Side-chain substitutions in a minibinder against a TIGR04338 family metallohydrolase

The target was a TIGR04338 family metallohydrolase, or possibly one domain of it. The site considered here was mostly helical, bordered by a short strand and loops, and mixed charged side chains with hydrophobic ones.

Target sequence: MTARDTQRGRVYAAEQFVRTMFDRAAQHSSRAIDLFGTQLTLPPEAKFGSVESVQRYVDDVLARVGAAPVTVRARRGAAAAHYENVAGAAVIAVPEGSGTWALRELVVLHELAHHLCPDGPAHGPGFVSTYCELCATVMGPEVGLVLRMVYAKEGVG

Starting 94-residue minibinder: SRREEAIRIIEEYLKEFEDFDFDREDLSDAERDEYLKYRGSLMLLLLIVERDKDGDEEGFDEAIEHIEYVLAEYPDLPEEWKERLRSILEILKS

This is the structural model for those sequences.
């Protein structure tokens, strides 16, 4: 029996809330927020205008963490970015010309977390820990903390 | 107070998601995205309003700005949900 991905919906809900916080911060003149009584300052989130720029970012991140490479490819008609590994070929497929959220740093790092945590349920505790640590490393400790606080609020283990 | 009324109504709308399964097989990716954006927007709105201790006296500028942002950036949200957001906006402006 394949391990069940029982918290996927709550992981999505938590991450959408975090993306909403970053969208609000980008619109506001101050990046300071008060999250559940904790004062935080959110760093800017990178946005990507091309598959080439996503590939350069992915290469840089993977080099920093010492991980195997991933090819970034556009998929016409894709609504969302997704990670796949077929016959040992690791790929992040991204939408081309659709949905701006699919070309944002938090989404790219989510797919990279799948690459870094291939075992167990896709959105299990291993993935969650890996994504939080990756965001803390790449974007800053505030992002890792925000993710952990929001995951806890959503009941993500 | 306006603050207390807004909090009560936002929490009422959030209760609709308390047992909601975002992994339902009958949800398209687009539908799931809409639900998550709406719920996430309500959660952030609640946080803003709860923190604004002086809002009844000084106004709810940040909360109002958030609702206006959501309505502008997510024009394709179901009309019922946009009307809910507008009703909260009216309370905060009253």
């Amino acid at each position: 029996m394949t391990a069940r991905d029982t918290q996927r919906g709550r992981v999505y809900a938590a991450e959408q809330f975090v993306r909403t916080m970053f969208d609000r911060a980008a619109q506001h003149s101050s990046r300071a927020i008060d999250l559940f009584g904790t004062q935080l300052t959110l760093p800017p989130e990178a946005k990507f205008g091309s598959v080439e720029s996503v590939q350069r970012y992915v290469d840089d991140v993977l080099a920093r963490v010492g991980a195997a490479p991933v090819t970034v490819r556009a998929r016409r008609g894709a609504a969302a970015a997704h990670y796949e590994n077929v016959a040992g070929a690791a790929v992040i497929a991204v939408p081309e010309g659709s949905g701006t959220w699919a070309l944002r740093e938090l989404v790219v790092l989510h797919e990279l977390a799948h690459h870094l945590c291939p075992d167990g349920p896709a959105h299990g505790p291993g993935f969650v820990s890996t994504y939080c640590e990756l965001c803390a490393t790449v974007m800053g400790p505030e992002v890792g903390l925000v993710l952990r606080m929001v995951y806890a609020k959503e009941g993500v283990g | 107070s306006r603050r207390e009324e807004a909090i009560r109504i936002i929490e009422e709308y959030l209760k609709e998601f308390e047992d909601f399964d975002f992994d339902r097989e009958d949800l398209s990716d687009a539908e799931r995205d809409e639900y998550l954006k709406y719920r996430g927007s309500l959660m952030l709105l609640l946080l803003i309003v709860e923190r604004d201790k002086d809002g009844d006296e000084e106004g709810f500028d940040e909360a109002i700005e958030h609702i206006e942002y959501v309505l502008a950036e997510y024009p394709d949200l179901p009309e019922e949900w946009k009307e809910r957001l507008r009703s909260i906006l009216e309370i905060l402006k009253s």

All structures and effects on binding were computed rather than measured, with each verdict resting on a model's assessment of the predicted interface. The starting design, which served as the first lead, could not be placed on the target with confidence.

1. For G40->N, the predicted binding verdict was unfavorable. The substitution added a polar amide to binder helix 2 where there had been no side chain. Neither design had a reliable placement, so contacts could not explain the result, and the starting design remained the current lead.

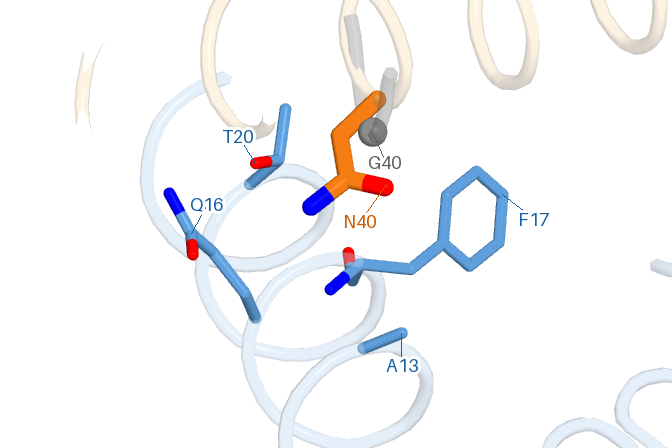
Binder G40->N is shown with target A13, Q16, F17 and T20, with the old residue gray, the new one orange and the target's residues blue. The close-ups each come from a single predicted structure, whose polar contacts are dashed; the description keeps to bonds found in a majority of the models.

2. Modeling suggested that I48->A/Y69->V loosened binding relative to the current lead. Both substitutions shrank side chains, in binder helices 2 and 3 respectively. Lost nonpolar surface may have mattered, but there was no trustworthy complex to check, and the variant was dropped.

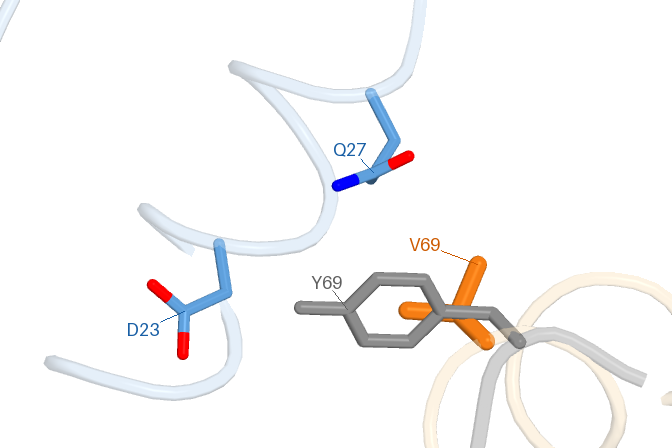
Binder Y69->V is shown with target D23 and Q27.

3. According to the prediction, E62->I/E65->W made the binder worse at holding the target. Two acidic residues in binder helix 3 became bulky and hydrophobic. The binding geometry stayed uncertain, leaving the decline unexplained, and neither was kept.

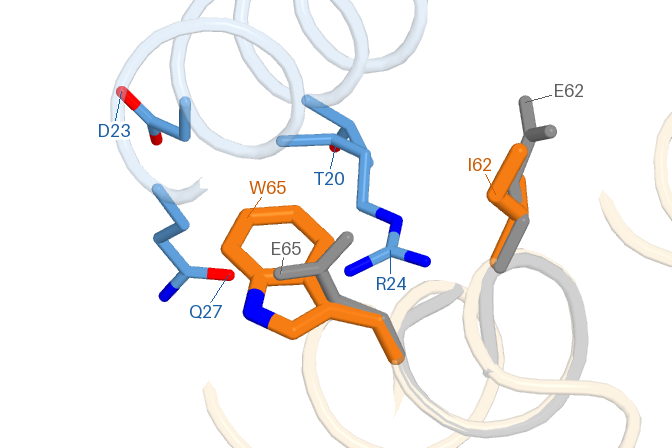
Binder E62->I/E65->W is shown with target T20, D23, R24 and Q27, with the old binder laid onto the new pose.

4. For L36->I, the computed verdict on binding was favorable. The binder now took up a defined position, with I36 in its helix 2 resting against target Y12, A13 and Q16. Isoleucine is the same size as leucine but branches nearer the backbone, so the gain probably came from shape. This variant became the current lead.

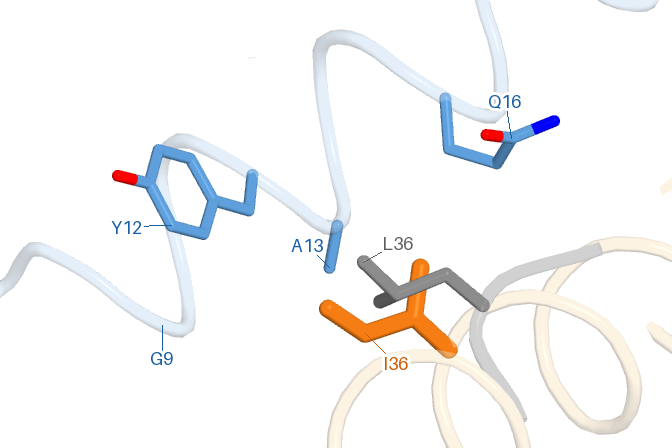
Binder L36->I is shown with target G9, Y12, A13 and Q16.

5. The model suggested that D23->F/R39->G/Y74->D greatly loosened binding. In the current lead, binder loop residue D23 formed a salt bridge with target R8 and a hydrogen bond to the backbone of target G9. Binder R39, in helix 2, paired with target E154, and binder loop residue Y74 hydrogen-bonded to target Q16. The variant lost its defined position, plausibly because these polar links were disrupted together, and was discarded.

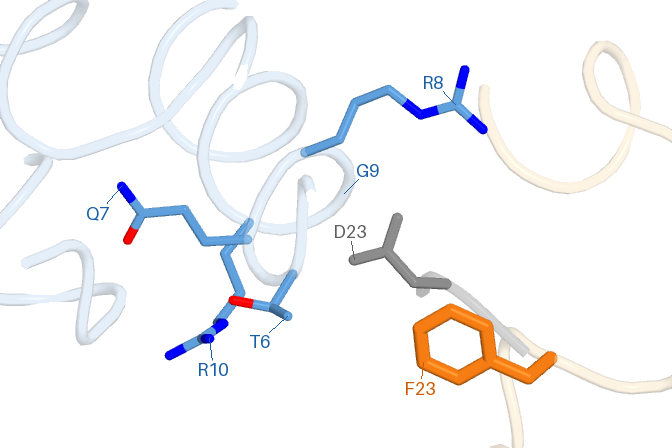
Binder D23->F is shown with target Q7, R8, G9 and R10, with the variant laid onto the earlier design's pose.

6. In the prediction, F22->A made the binder much better at holding the target. The phenylalanine in this binder loop had lain against target G9, whereas alanine met both G9 and R10. Its neighbors gained too: binder D21 formed a salt bridge with target R10, and binder D23 reached target Q7 and hydrogen-bonded to the backbone of target R8. Binder I36 lost touch with target Y12. Removing the ring apparently let the acidic loop settle against this basic stretch, and A22 joined I36 in the current lead.

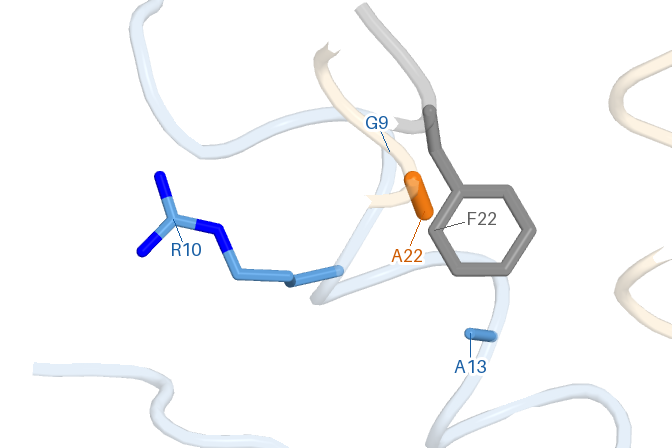
Binder F22->A is shown with target G9, R10 and A13.

7. For L44->Y/E62->Q, the predicted binding verdict was strongly unfavorable. Binder L44, in helix 2, had nestled against target F17, T20 and M21, while tyrosine met T20 and R24, suggesting a poor fit to the hydrophobic patch. Binder position 62 stayed against target H28 but lost a backbone hydrogen bond with target R24. Binder M43, L47 and Y74 also lost their respective contacts with target K153, F36 and Q16. The current lead stood.

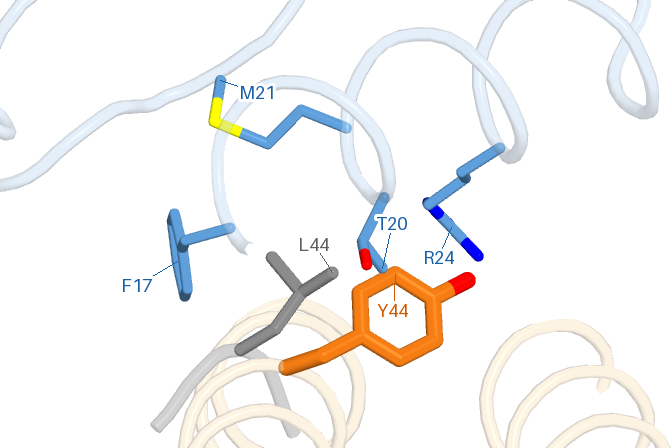
Binder L44->Y is shown with target F17, T20, M21 and R24.

8. Modeling indicated that D21->Q/D23->E/L47->N sharply weakened binding. The substitutions neutralized a partner of target R10, lengthened the aspartate that bonded to the backbone of target R8 through R10, and made polar a helix 2 residue that had covered target F17 and F36. Any of these could have contributed. No dependable complex emerged, and none was retained.

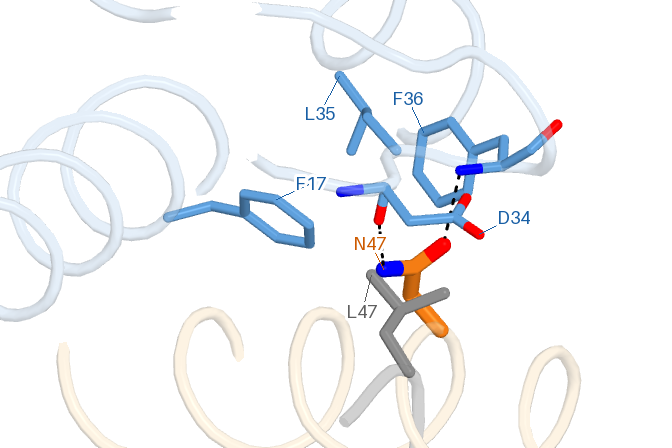
Binder L47->N is shown with target F17, D34, L35 and F36.

9. According to the prediction, D23->T/R32->Q/I36->Y left the binder far worse at holding the target. Threonine lacked the charge that had paired binder D23 with target R10, and tyrosine may have been too large for the spot against target A13 and Q16. Binder R32, in helix 2, had only grazed target G9. The variant could not be placed reliably and was set aside.

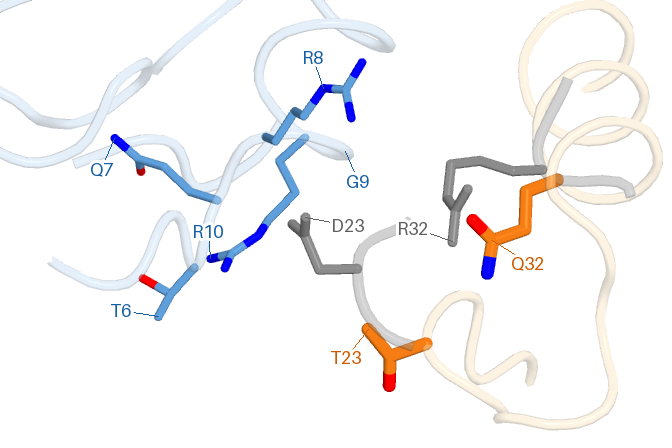
Binder D23->T/R32->Q is shown with target Q7, R8, G9 and R10, with the variant laid onto the earlier design's pose.

10. For A22->L/R32->K/E62->L, the computed binding verdict was heavily unfavorable. Binder position 22 regained bulk beside target G9 and R10, position 32 kept its charge, and position 62 lost its acid near target R24 and H28. Crowding of the loop was one possible cause, but the variant's geometry was too uncertain to tell. The current lead was unchanged.

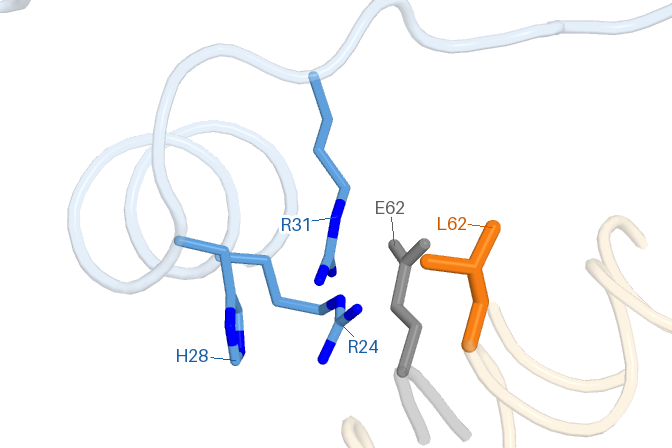
Binder E62->L is shown with target R24, H28 and R31.

11. The modeled complex suggested that L47->I/R51->Q tightened binding. Binder position 47 exchanged target F17 and F36 for I33 on the target's strand. Farther along helix 2, binder R51 had lacked a steady partner, whereas glutamine hydrogen-bonded to the backbone of target D34. Engaging the strand seemingly outweighed the loss of the backbone hydrogen bond between binder E62 and target R24. Both substitutions were carried forward, their separate contributions unknown.

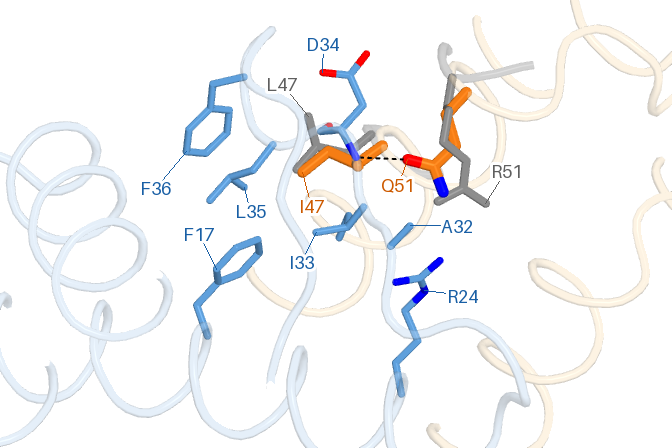
Binder L47->I/R51->Q is shown with target F17, I33, D34 and F36.

12. In the prediction, D33->S/I36->S made the binder much worse at holding the target. In the current lead, binder D33 in helix 2 hydrogen-bonded to target Y12, and binder I36 again spanned target Y12, A13 and Q16. Binder S33 found no lasting partner and S36 reached only target A13. The serines were probably too short to cover this helix face, and both were rejected.

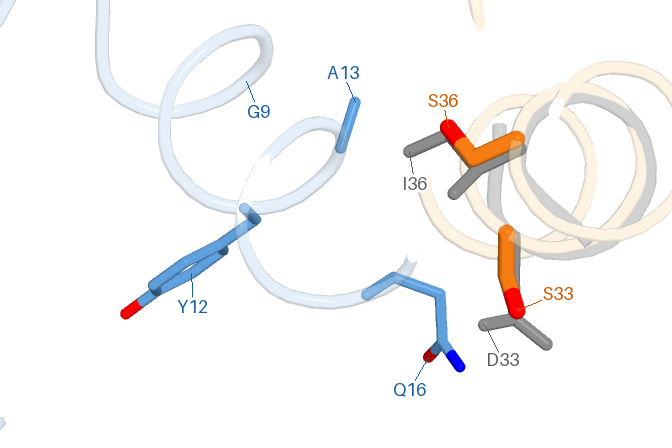
Binder D33->S/I36->S is shown with target G9, Y12, A13 and Q16.

13. For A22->H/I48->V/Y74->R, the predicted binding verdict was strongly unfavorable. These substitutions returned a ring to the loop beside target G9 and R10, shortened the side chain lying along target R24, and replaced the tyrosine bonded to target Q16. Without a credible placement for the variant, the cause stayed unclear, and the current lead remained.

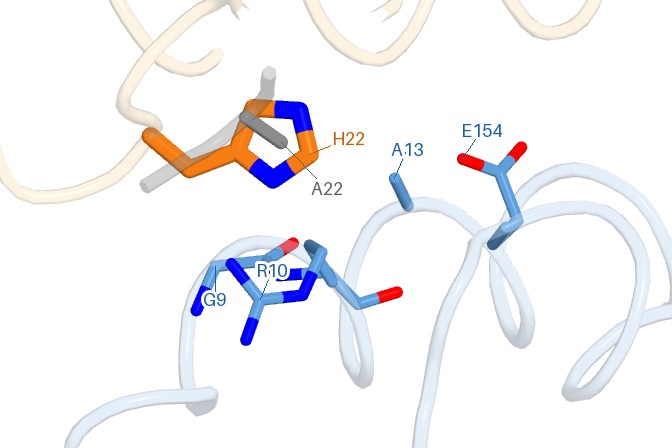
Binder A22->H is shown with target G9, R10, A13 and E154.

14. The modeled complex suggested that I36->V/R39->Q/L44->M greatly loosened binding. Binder V36 no longer reached target Y12, and neutral Q39 merely brushed target E154 where there had been a salt bridge. Binder M44 kept target F17, T20 and M21 but missed R24, which leucine touched in the current lead. Binder Y74 also lost its bond to target Q16. Modest chemical changes appeared to add up, and none was kept.

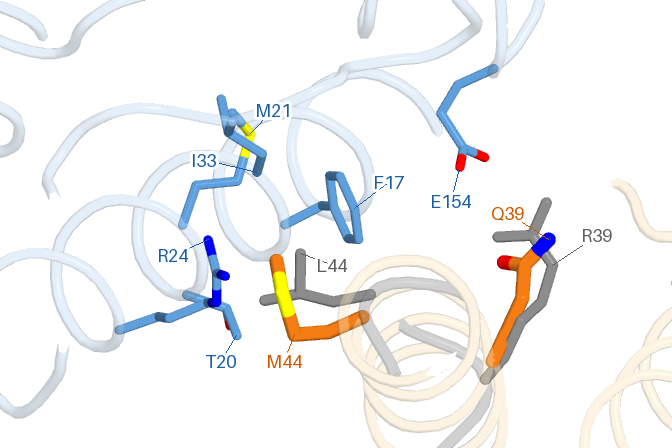
Binder R39->Q/L44->M is shown with target F17, T20, M21, R24 and E154.

15. According to the prediction, M43->L/I47->Y/I48->Y made the binder far poorer at holding the target. Flexible M43, in binder helix 2, had lain against target F17 and K153, while binder I47 and I48 met target I33 and R24, respectively. Adjacent tyrosines may have overfilled that space, although no reliable complex was available to show it. The variant was dropped.

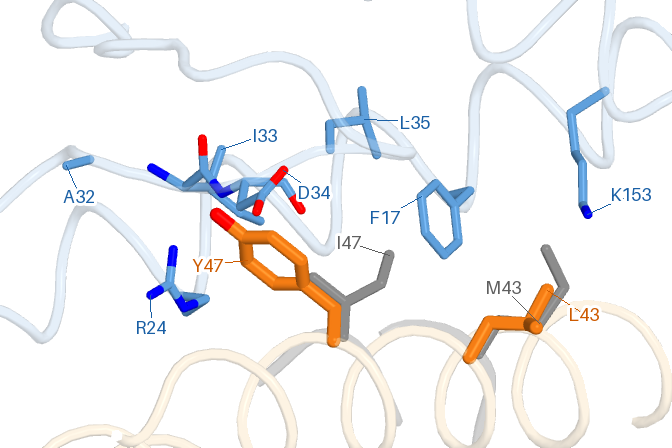
Binder M43->L/I47->Y is shown with target F17, R24, I33 and K153, with the variant laid onto the earlier design's pose.

16. For D21->P/M43->R/L44->F, the computed binding verdict was very unfavorable. Binder R43 gained a salt bridge to target E154 but gave up target F17 and K153. Binder F44 lost target T20, while binder I47 picked up target F17. In the loop, proline removed a salt bridge to target R10, binder A22 slipped off that arginine, and binder D23 lost its packing against target G9 and its bond to the backbone of target R8. The gains apparently could not offset the losses, and the current lead stood.

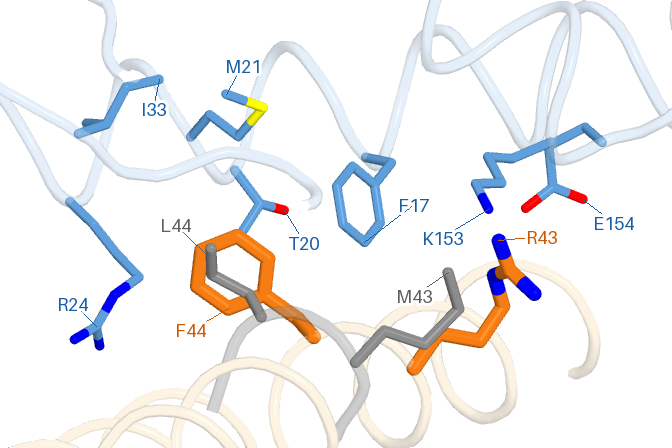
Binder M43->R/L44->F is shown with target F17, T20, M21, K153 and E154.

17. The modeled complex suggested that G40->N/H66->F/R84->K tightened binding. Binder G40 had scarcely reached target F17, whereas asparagine lay against that ring and hydrogen-bonded to target Q16 and the backbone of target A13. In helix 3, binder F66 sat against target T20, which histidine had only skimmed. Binder position 84, in helix 4, had no stable target contact before or after. G40->N alone had fared worse in variant 1, so it may have needed an established interface, or its companions may have supplied the gain. All three were kept.

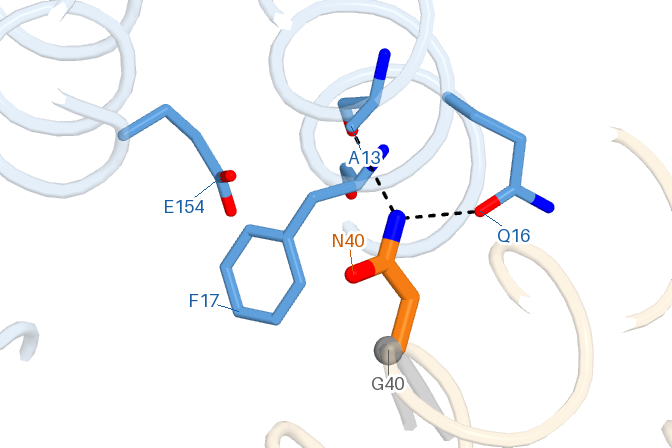
Binder G40->N is shown with target A13, Q16, F17 and E154.

The best design overall was variant 17, carrying F22->A/L36->I/G40->N/L47->I/R51->Q/H66->F/R84->K. Its predicted binding was far better than that of the start, and its interface was modeled with confidence.

Final sequence: SRREEAIRIIEEYLKEFEDFDADREDLSDAERDEYIKYRNSLMLLLIIVEQDKDGDEEGFDEAIEFIEYVLAEYPDLPEEWKEKLRSILEILKS

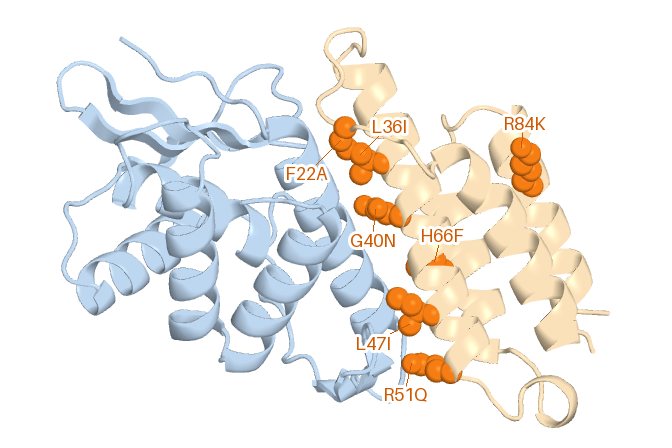
The whole final complex is shown with the target pale blue, the binder pale orange and the side chains that differ from the start as orange spheres.

The predictions favored a binder that laid helix 2 across the site with medium-sized hydrophobic side chains: I36 against target Y12, A13 and Q16, M43 and L44 around target F17, I47 against target I33, and I48 along target R24. Amides at binder positions 40 and 51 added hydrogen bonds to the target's backbone. In the binder loop, a small A22 beside a short, acidic D23 suited target Q7 through R10. Only the benefits of I36 and A22 were isolated by single substitutions.

Around this core, the favored design matched charges, pairing binder D29, R39 and E62 with target R8, E154 and R24, respectively. Binder aromatics completed the interface, with F66 at target T20, Y69 at target D23 and Q27, and Y74 at target Q16. The predictions disfavored bulk at binder position 22. On the less direct evidence of combined substitutions, they also argued against replacing binder D23, R39 or Y74, shrinking or enlarging I36, putting aromatic rings at 44, 47 or 48, and making 43 or 47 polar.